# Mutations in a minibinder designed against a Rieske protein

The target was a Rieske (2Fe-2S) protein from Pseudomonadota.

Target sequence: MTIQTPPPPSEPSHLACARSDVPTDGAVLTCRVEGRAIAVARRSAGSDDIVAFDTRCPHMDGPLRLGRVVEGEVICPWHFFRFDVCTGHAVACDKSQMQLKIYPVKVLDEKVYVDIQ

Starting minibinder: QNLYEINPHFVKKFRKFSKSELEEILSYLEKFLETGDYSFIKKAMELVKRKFPDDKDIKEMVKNFEELSNKHIGYVVEMYIEILEFVLEELDQ

Predicted structure:
């Protein structure tokens, strides 16, 4: 079996954590990647799907690190806005123009890599 | 960790309630946890709205709280209880 060469250089992903570090109950893990604090969570309770997003709520910078992810939605603890963790769109329709920054994630060999570009 | 850093909007506003008002809100939230009866959420939010009737942040928070499905409501209620208990402890000092 031939070992594949490194992936194309167009995707600067950085190691954030091990997949097993990410809480299974919907809690948010804060990782520091290239000096930036980012939120890492599972898409739903017990899921192997890892998502990454800005630690700051797009409404008023509320701390999403203290939020909870339930069934693909993270809730901000300040005003209880909810955001889809895959698209970043606000779930409450009258605020649909608010969008949470979502960072691309790769999981390789049980390690979570995040593209913060 | 300082609750001001966690949720300054809640802490700042809850400090404007009297002890008895805070205890009443807390009691309604605890009754919701015990019974699952959503009317206790509405009663708690009525007290909050009555205290701050023209506050836009409060209006947004109450609306979002009342629209929460069962999947998020437990987390939010538990967080409110923690903040209320923290503010009540401060008043006893």
């Amino acid at each position: 079996m031939t070992i594949q060469t490194p992936p194309p250089p167009s995707e600067p992903s950085h190691l954030a954590c091990a997949r097993s570090d990410v809480p299974t109950d919907g809690a948010v893990l804060t990782c520091r990647v290239e000096g930036r604090a980012i939120a890492v969570a599972r898409r739903s309770a017990g899921s192997d799907d890892i998502v990454a997003f800005d630690t700051r709520c797009p409404h008023m910078d509320g701390p999403l690190r203290l939020g909870r992810v339930v069934e693909g939605e993270v809730i901000c603890p300040w005003h209880f806005f909810r955001f889809d963790v895959c698209t970043g769109h606000a779930v409450a329709c009258d605020k649909s123009q608010m969008q949470l920054k979502i960072y691309p994630v790769k999981v390789l060999d049980e390690k979570v890599y995040v593209d913060i570009q | 960790q300082n609750l001001y850093e966690i949720n300054p909007h809640f802490v700042k506003k809850f400090r404007k309630f009297s002890k008895s008002e805070l205890e009443e809100i807390l009691s309604y939230l605890e009754k919701f946890l015990e019974t699952g009866d959503y009317s206790f959420i509405k009663k708690a939010m009525e007290l909050v709205k009555r205290k701050f009737p023209d506050d836009k942040d409060i209006k947004e928070m109450v609306k979002n709280f009342e629209e929460l499905s069962n999947k998020h409501i437990g987390y939010v209620v538990e967080m409110y209880i923690e903040i209320l208990e923290f503010v009540l402890e401060e008043l006893d000092q």

All structures and effects on binding described here were computed, not measured.

## Round 1: E5K/P8K

E5K/P8K left predicted binding essentially unchanged, and the starting design remained the current lead. Binder P8, in helix 1, had rested against target W78, whereas K8 found no lasting partner, and binder N7 also lost its packing there. Loop residue 5 went from grazing target W78 to grazing P63 and L66. These peripheral contacts appeared to contribute little.

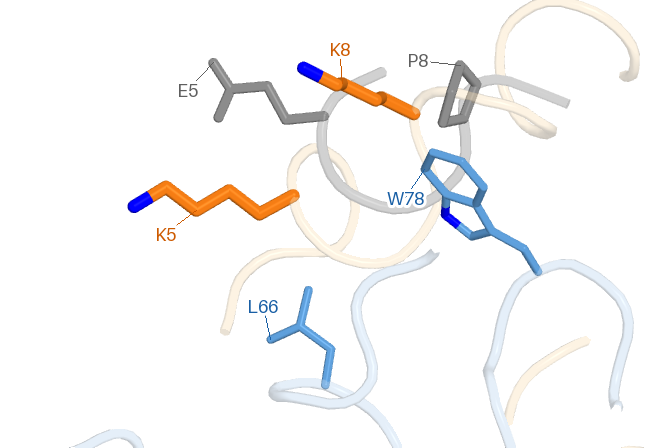
P8K and E5K near target L66 and W78, with old side chains in gray, new ones in orange and target residues in blue. These views use one predicted model apiece and draw its polar contacts as dashes; the discussion ignores those that don't recur across predictions.

## Round 2: F10N/F17L/M61A

By the model, F10N/F17L/M61A was about as likely to bind as the current lead, and it was not kept. Binder N10 traded packing on target W78 for a hydrogen bond to the P77 backbone, while binder I6 and N7 lost their backbone-directed hydrogen bonds. In helix 4, the smaller A61 retained contact with target F80 and added H79. Position 17 had no persistent contact with either side chain.

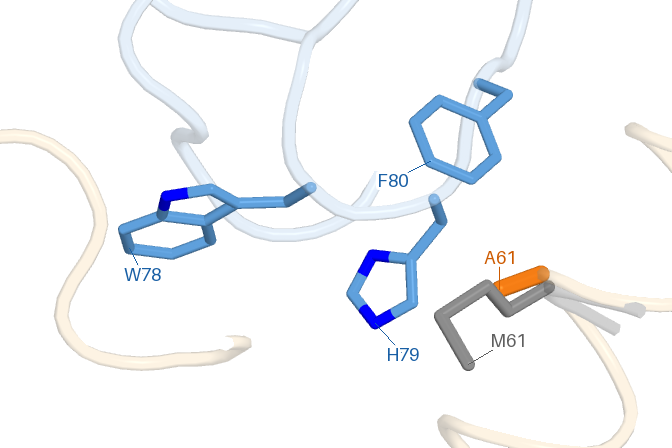
M61A beside target W78, H79 and F80.

## Round 3: I6L/V76S/Y80K

I6L/V76S/Y80K was a poorer predicted binder and was discarded. The complex could not be modelled reliably, so its contacts were unknown. Binder I6 had touched target L66 and W78, while in helix 5, V76 had packed against target I75 and F80, and Y80 against F80. Polar replacements beside this hydrophobic patch may have been costly, but the three effects could not be separated.

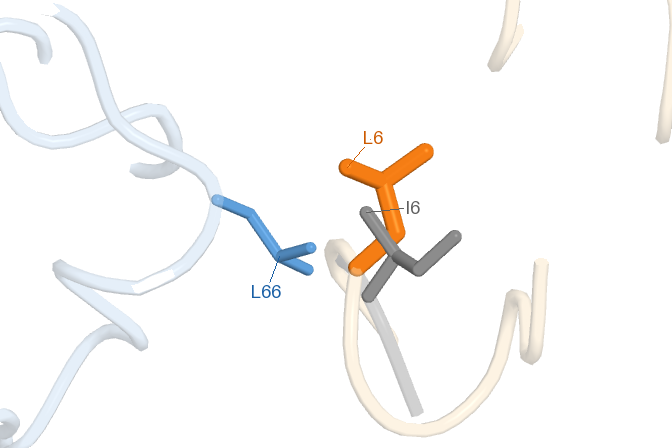
I6L near target L66.

## Round 4: K63Y

K63Y made no appreciable difference to the modelled interface and was not adopted. Binder K63, in helix 4, had formed a salt bridge with target D94, which the tyrosine only brushed. Binder F10 also lost contact with target W78. The salt bridge therefore seemed dispensable, as exposed ion pairs often are.

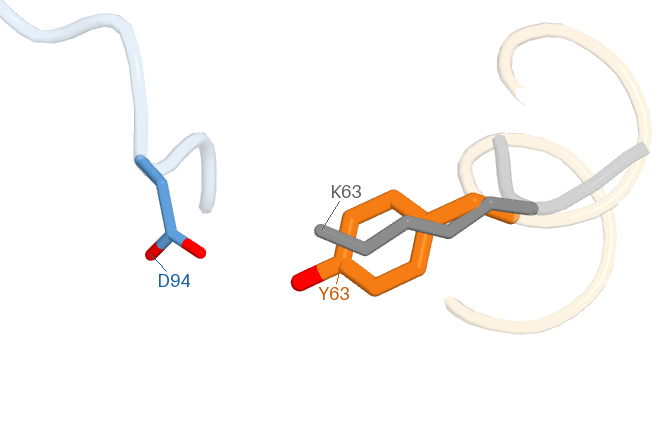
K63Y beside target D94.

## Round 5: E60K

E60K was predicted to weaken binding and was rejected. Binder E60, in helix 4, had hydrogen-bonded to target H59, lain against F81 and paired with K95. The lysine variant yielded no trustworthy binding mode. Reversing the charge plausibly turned attraction to target K95 into repulsion.

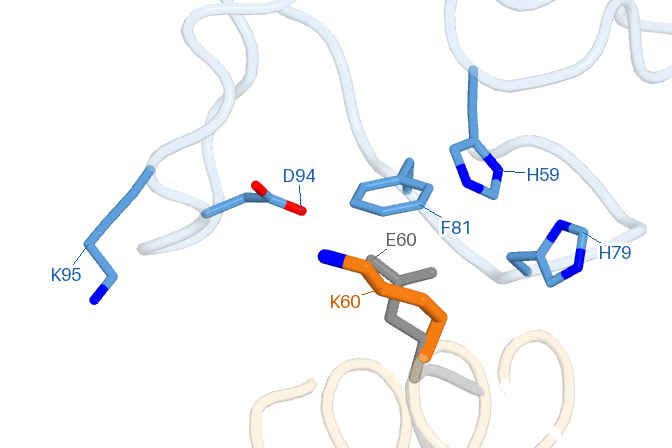
E60K with target H59, H79, F81, D94 and K95.

## Round 6: H9Y/D57E

H9Y/D57E was level with the current lead by the score and was set aside. In helix 4, the longer E57 kept contact with target H79, added a hydrogen bond to it and reached target M60. However, binder Y9 lost the histidine's packing against target W78 and H79, and binder K71 lost its salt bridge to target E71. Gains and losses may have cancelled.

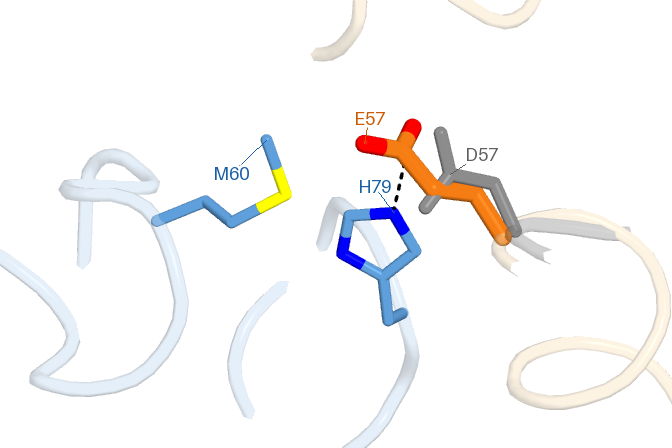
D57E beside target M60 and H79.

## Round 7: F10N/E60I

With F10N/E60I, predicted binding held steady, so the starting design stayed in place. Binder N10 hydrogen-bonded to the backbone of target W78 instead of packing against that residue. Binder I60 gave up the polar links to target H59 and K95 but lay against H79 and F81. Position 60 thus did not seem to need an acid, perhaps because nonpolar packing could compensate.

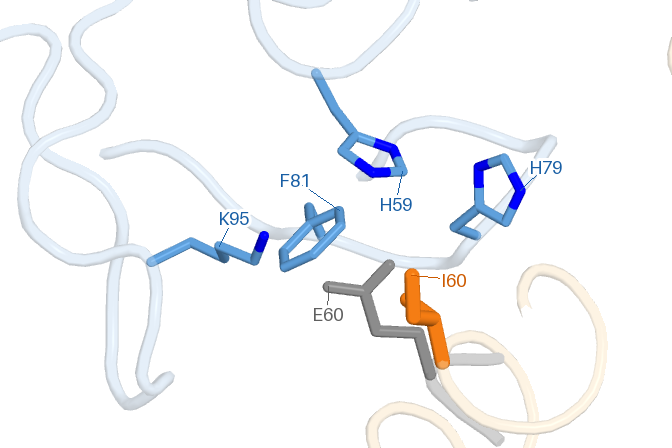
E60I with target H59, H79, F81 and K95.

## Round 8: D57H/E60I/M61A

The modelled interface improved with D57H/E60I/M61A, which became the current lead. Binder H57 packed against target M60 and H79 and hydrogen-bonded to H79, where the aspartate had only packed. Binder I60 again covered target H79 and F81, and A61 stayed on F80. Binder I6, N7 and F10 lost packing contacts. Helix 4 may have fitted more closely around target H79, although no mutation could be credited individually: E60I and M61A had each appeared in neutral combinations, and D57H was not tested alone.

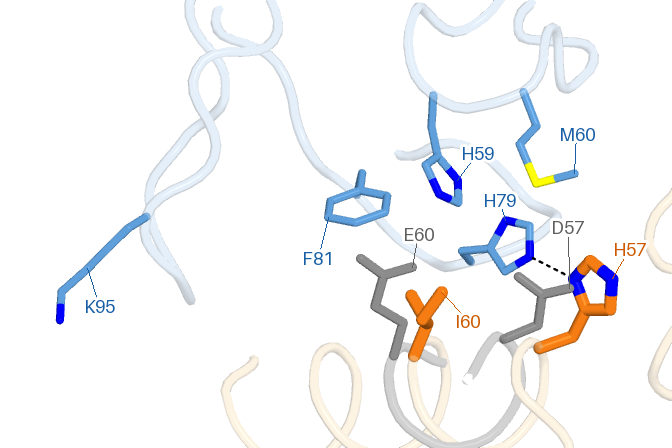
E60I and D57H with target H59, M60, H79, F81 and K95.

## Round 9: P8M/Y75Q

P8M/Y75Q was inferior by the score and was dropped. In helix 5, binder Y75 had lain against target R68 and I75, whereas the glutamine touched only V70. Binder M8 lost the proline's contact with target W78. Binder I6 and F10 regained packing, but N7 lost its hydrogen bond and M79 left target F80. Because replacing P8 had been tolerated in round 1, losing the broad tyrosine ring was the likelier cause, though it was not isolated.

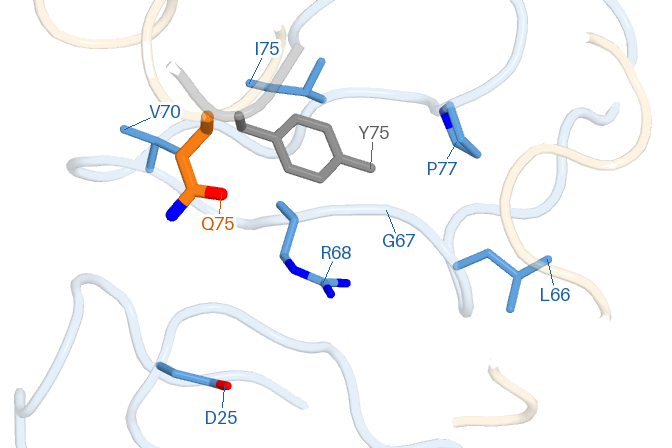
Y75Q with target D25, L66, G67, R68, V70, I75 and P77.

## Round 10: H72Q

H72Q was predicted to strengthen binding and was carried forward. Like the histidine, this helix 5 glutamine packed against target V70 and I75 and hydrogen-bonded to E73 and the V70 backbone, but it no longer touched R82. Binder E67 gained a backbone hydrogen bond with target R82, and binder N7 gained packing and a hydrogen bond at W78. The flexible amide may have preserved the polar network while leaving R82 more room.

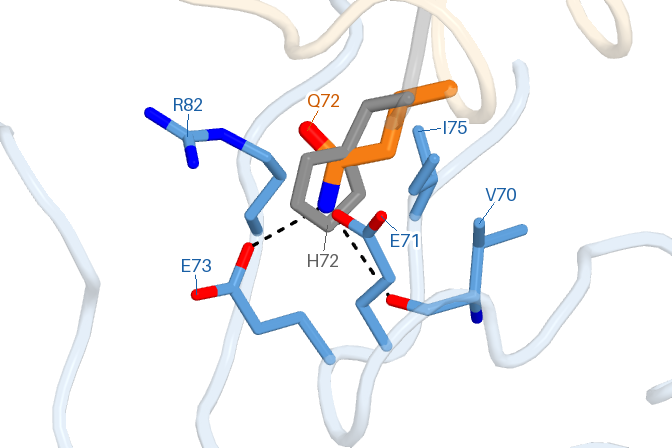
H72Q with target V70, E71, E73, I75 and R82.

## Round 11: P8W/K56P

P8W/K56P was more likely to bind, by the model, and replaced the current lead. Neither new binder residue touched the target consistently. Binder positions 6 to 8 lost their contacts with target W78, while F10 regained its own. The contacts did not explain the gain, although a proline near the start of helix 4 could have influenced the binder's shape.

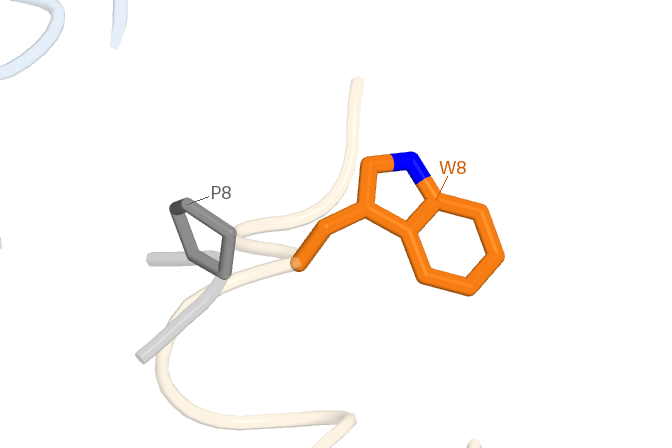
P8W, with the old binder laid onto the new pose and no target residue close enough to be drawn.

## Round 12: I6K/I60M/L68M

The modelled interface deteriorated with I6K/I60M/L68M, and the current lead was retained. Binder K6 packed against target L66, previously only grazed, and made a backbone hydrogen bond with W78. Binder M60 added target H59 to H79 and F81, and loop residue M68 added target F80 to R82. Binder N7 lost its hydrogen bond to the target P77 backbone. The added contacts thus brought no net benefit, and the cause of the decline was unclear.

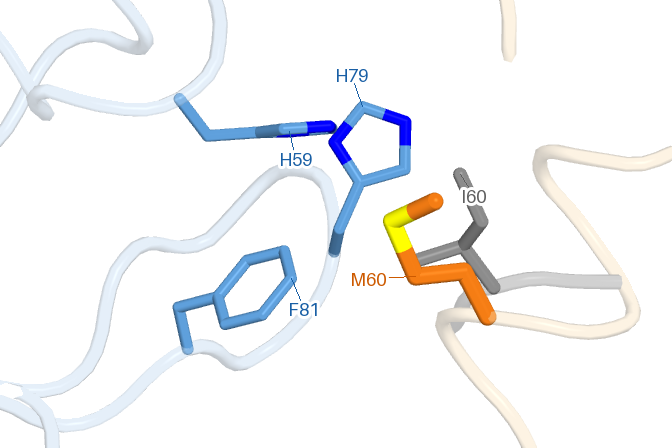
I60M beside target H59, H79 and F81.

## Round 13: A61L

A61L gave a poorer predicted binder and was not retained. The binder's leucine touched target H79 and F80, just as alanine had, so the contacts alone offered no explanation. A branched side chain may have crowded this site in a way that alanine and the original, flexible methionine did not.

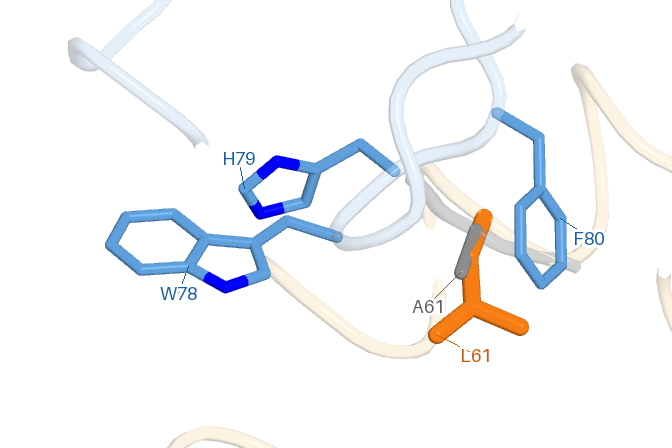
A61L beside target W78, H79 and F80.

## Round 14: Y80I

Y80I was superior by the score and joined the current lead. Binder Y80 had packed against target F80, whereas the isoleucine had no persistent target contact. Removing the large ring may have let neighboring binder residues settle around F80, but the contacts did not establish this.

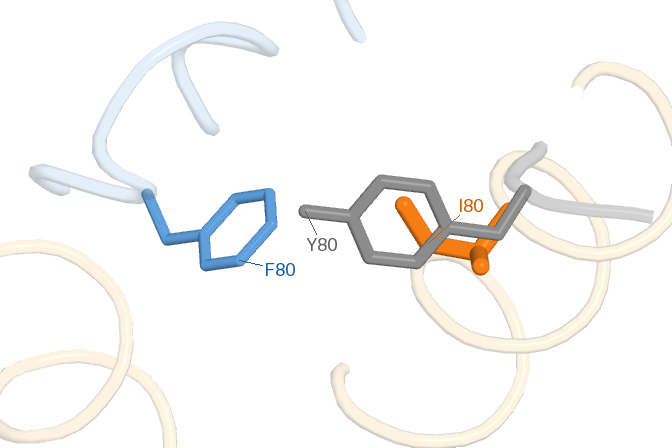
Y80I near target F80.

## Round 15: A61D

By the model, A61D was less likely to bind, so the alanine was kept. Binder D61 still touched target F80 but lost H79. New contacts from binder E5 to target L66 and binder K63 to target D94 did not compensate. Shielding a carboxylate from water beside an aromatic ring was probably unfavorable.

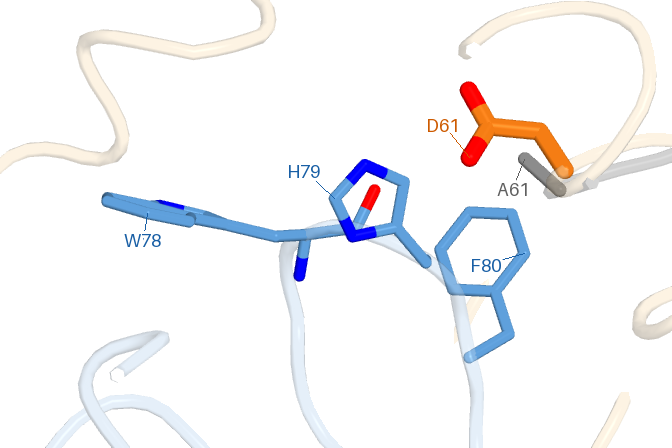
A61D beside target W78, H79 and F80.

## Round 16: Q72R

Q72R was predicted to weaken binding and was rejected. The binder's arginine kept the packing on target V70 and I75, hydrogen-bonded to the V70 backbone and formed salt bridges with E71 and E73. However, it placed positive charge near target R82, while binder S69 lost its hydrogen bond to target E71 and binder A61 left target H79. Repulsion and added bulk may have outweighed the new ion pairs.

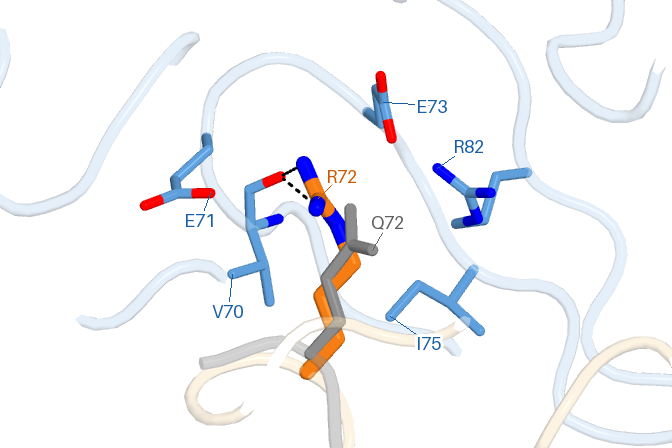
Q72R with target V70, E71, E73, I75 and R82.

## Final design

The best design, from round 14, carried P8W/K56P/D57H/E60I/M61A/H72Q/Y80I. It was a far better predicted binder than the starting design, and its interface was modelled with confidence.

Final minibinder: QNLYEINWHFVKKFRKFSKSELEEILSYLEKFLETGDYSFIKKAMELVKRKFPDDPHIKIAVKNFEELSNKQIGYVVEMIIEILEFVLEELDQ

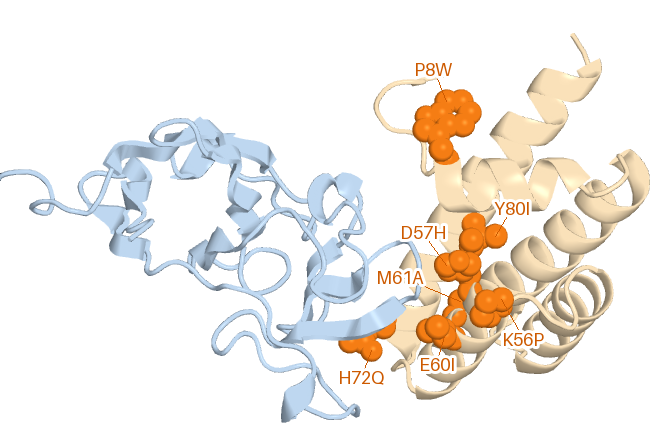
The whole final complex, with the target in pale blue, the binder in pale orange and side chains that differ from the start as orange spheres.

## What the predictions favored against this target

The interface centered on target P77 to F81, a ring-rich stretch running from a loop into a strand. Binder A61, F65, V76, M79 and F10 supplied nonpolar cover for F80, while N64 packed against F80 and F81 and hydrogen-bonded to the H79 backbone. Binder N7, H9 and F10 met target P77 and W78, although contacts in this region shifted readily. N64, F65 and M79 were never varied.

Around target H79, the predictions favored binder H57, I60 and A61 as a set: a hydrogen-bonding ring, a compact hydrophobe and a small nonpolar residue. Along the target strands bearing R68, V70 and I75, they favored a neutral amide at binder position 72 and, less certainly, tyrosine at 75. Isoleucine was preferred to tyrosine at binder position 80, and P8W/K56P helped as a pair, all without steady direct contact.

The predictions disfavored lysine at binder position 60 near target K95, arginine at 72 near target R82, and leucine or aspartate at 61. Extra contacts and salt bridges did not by themselves make a better predicted binder.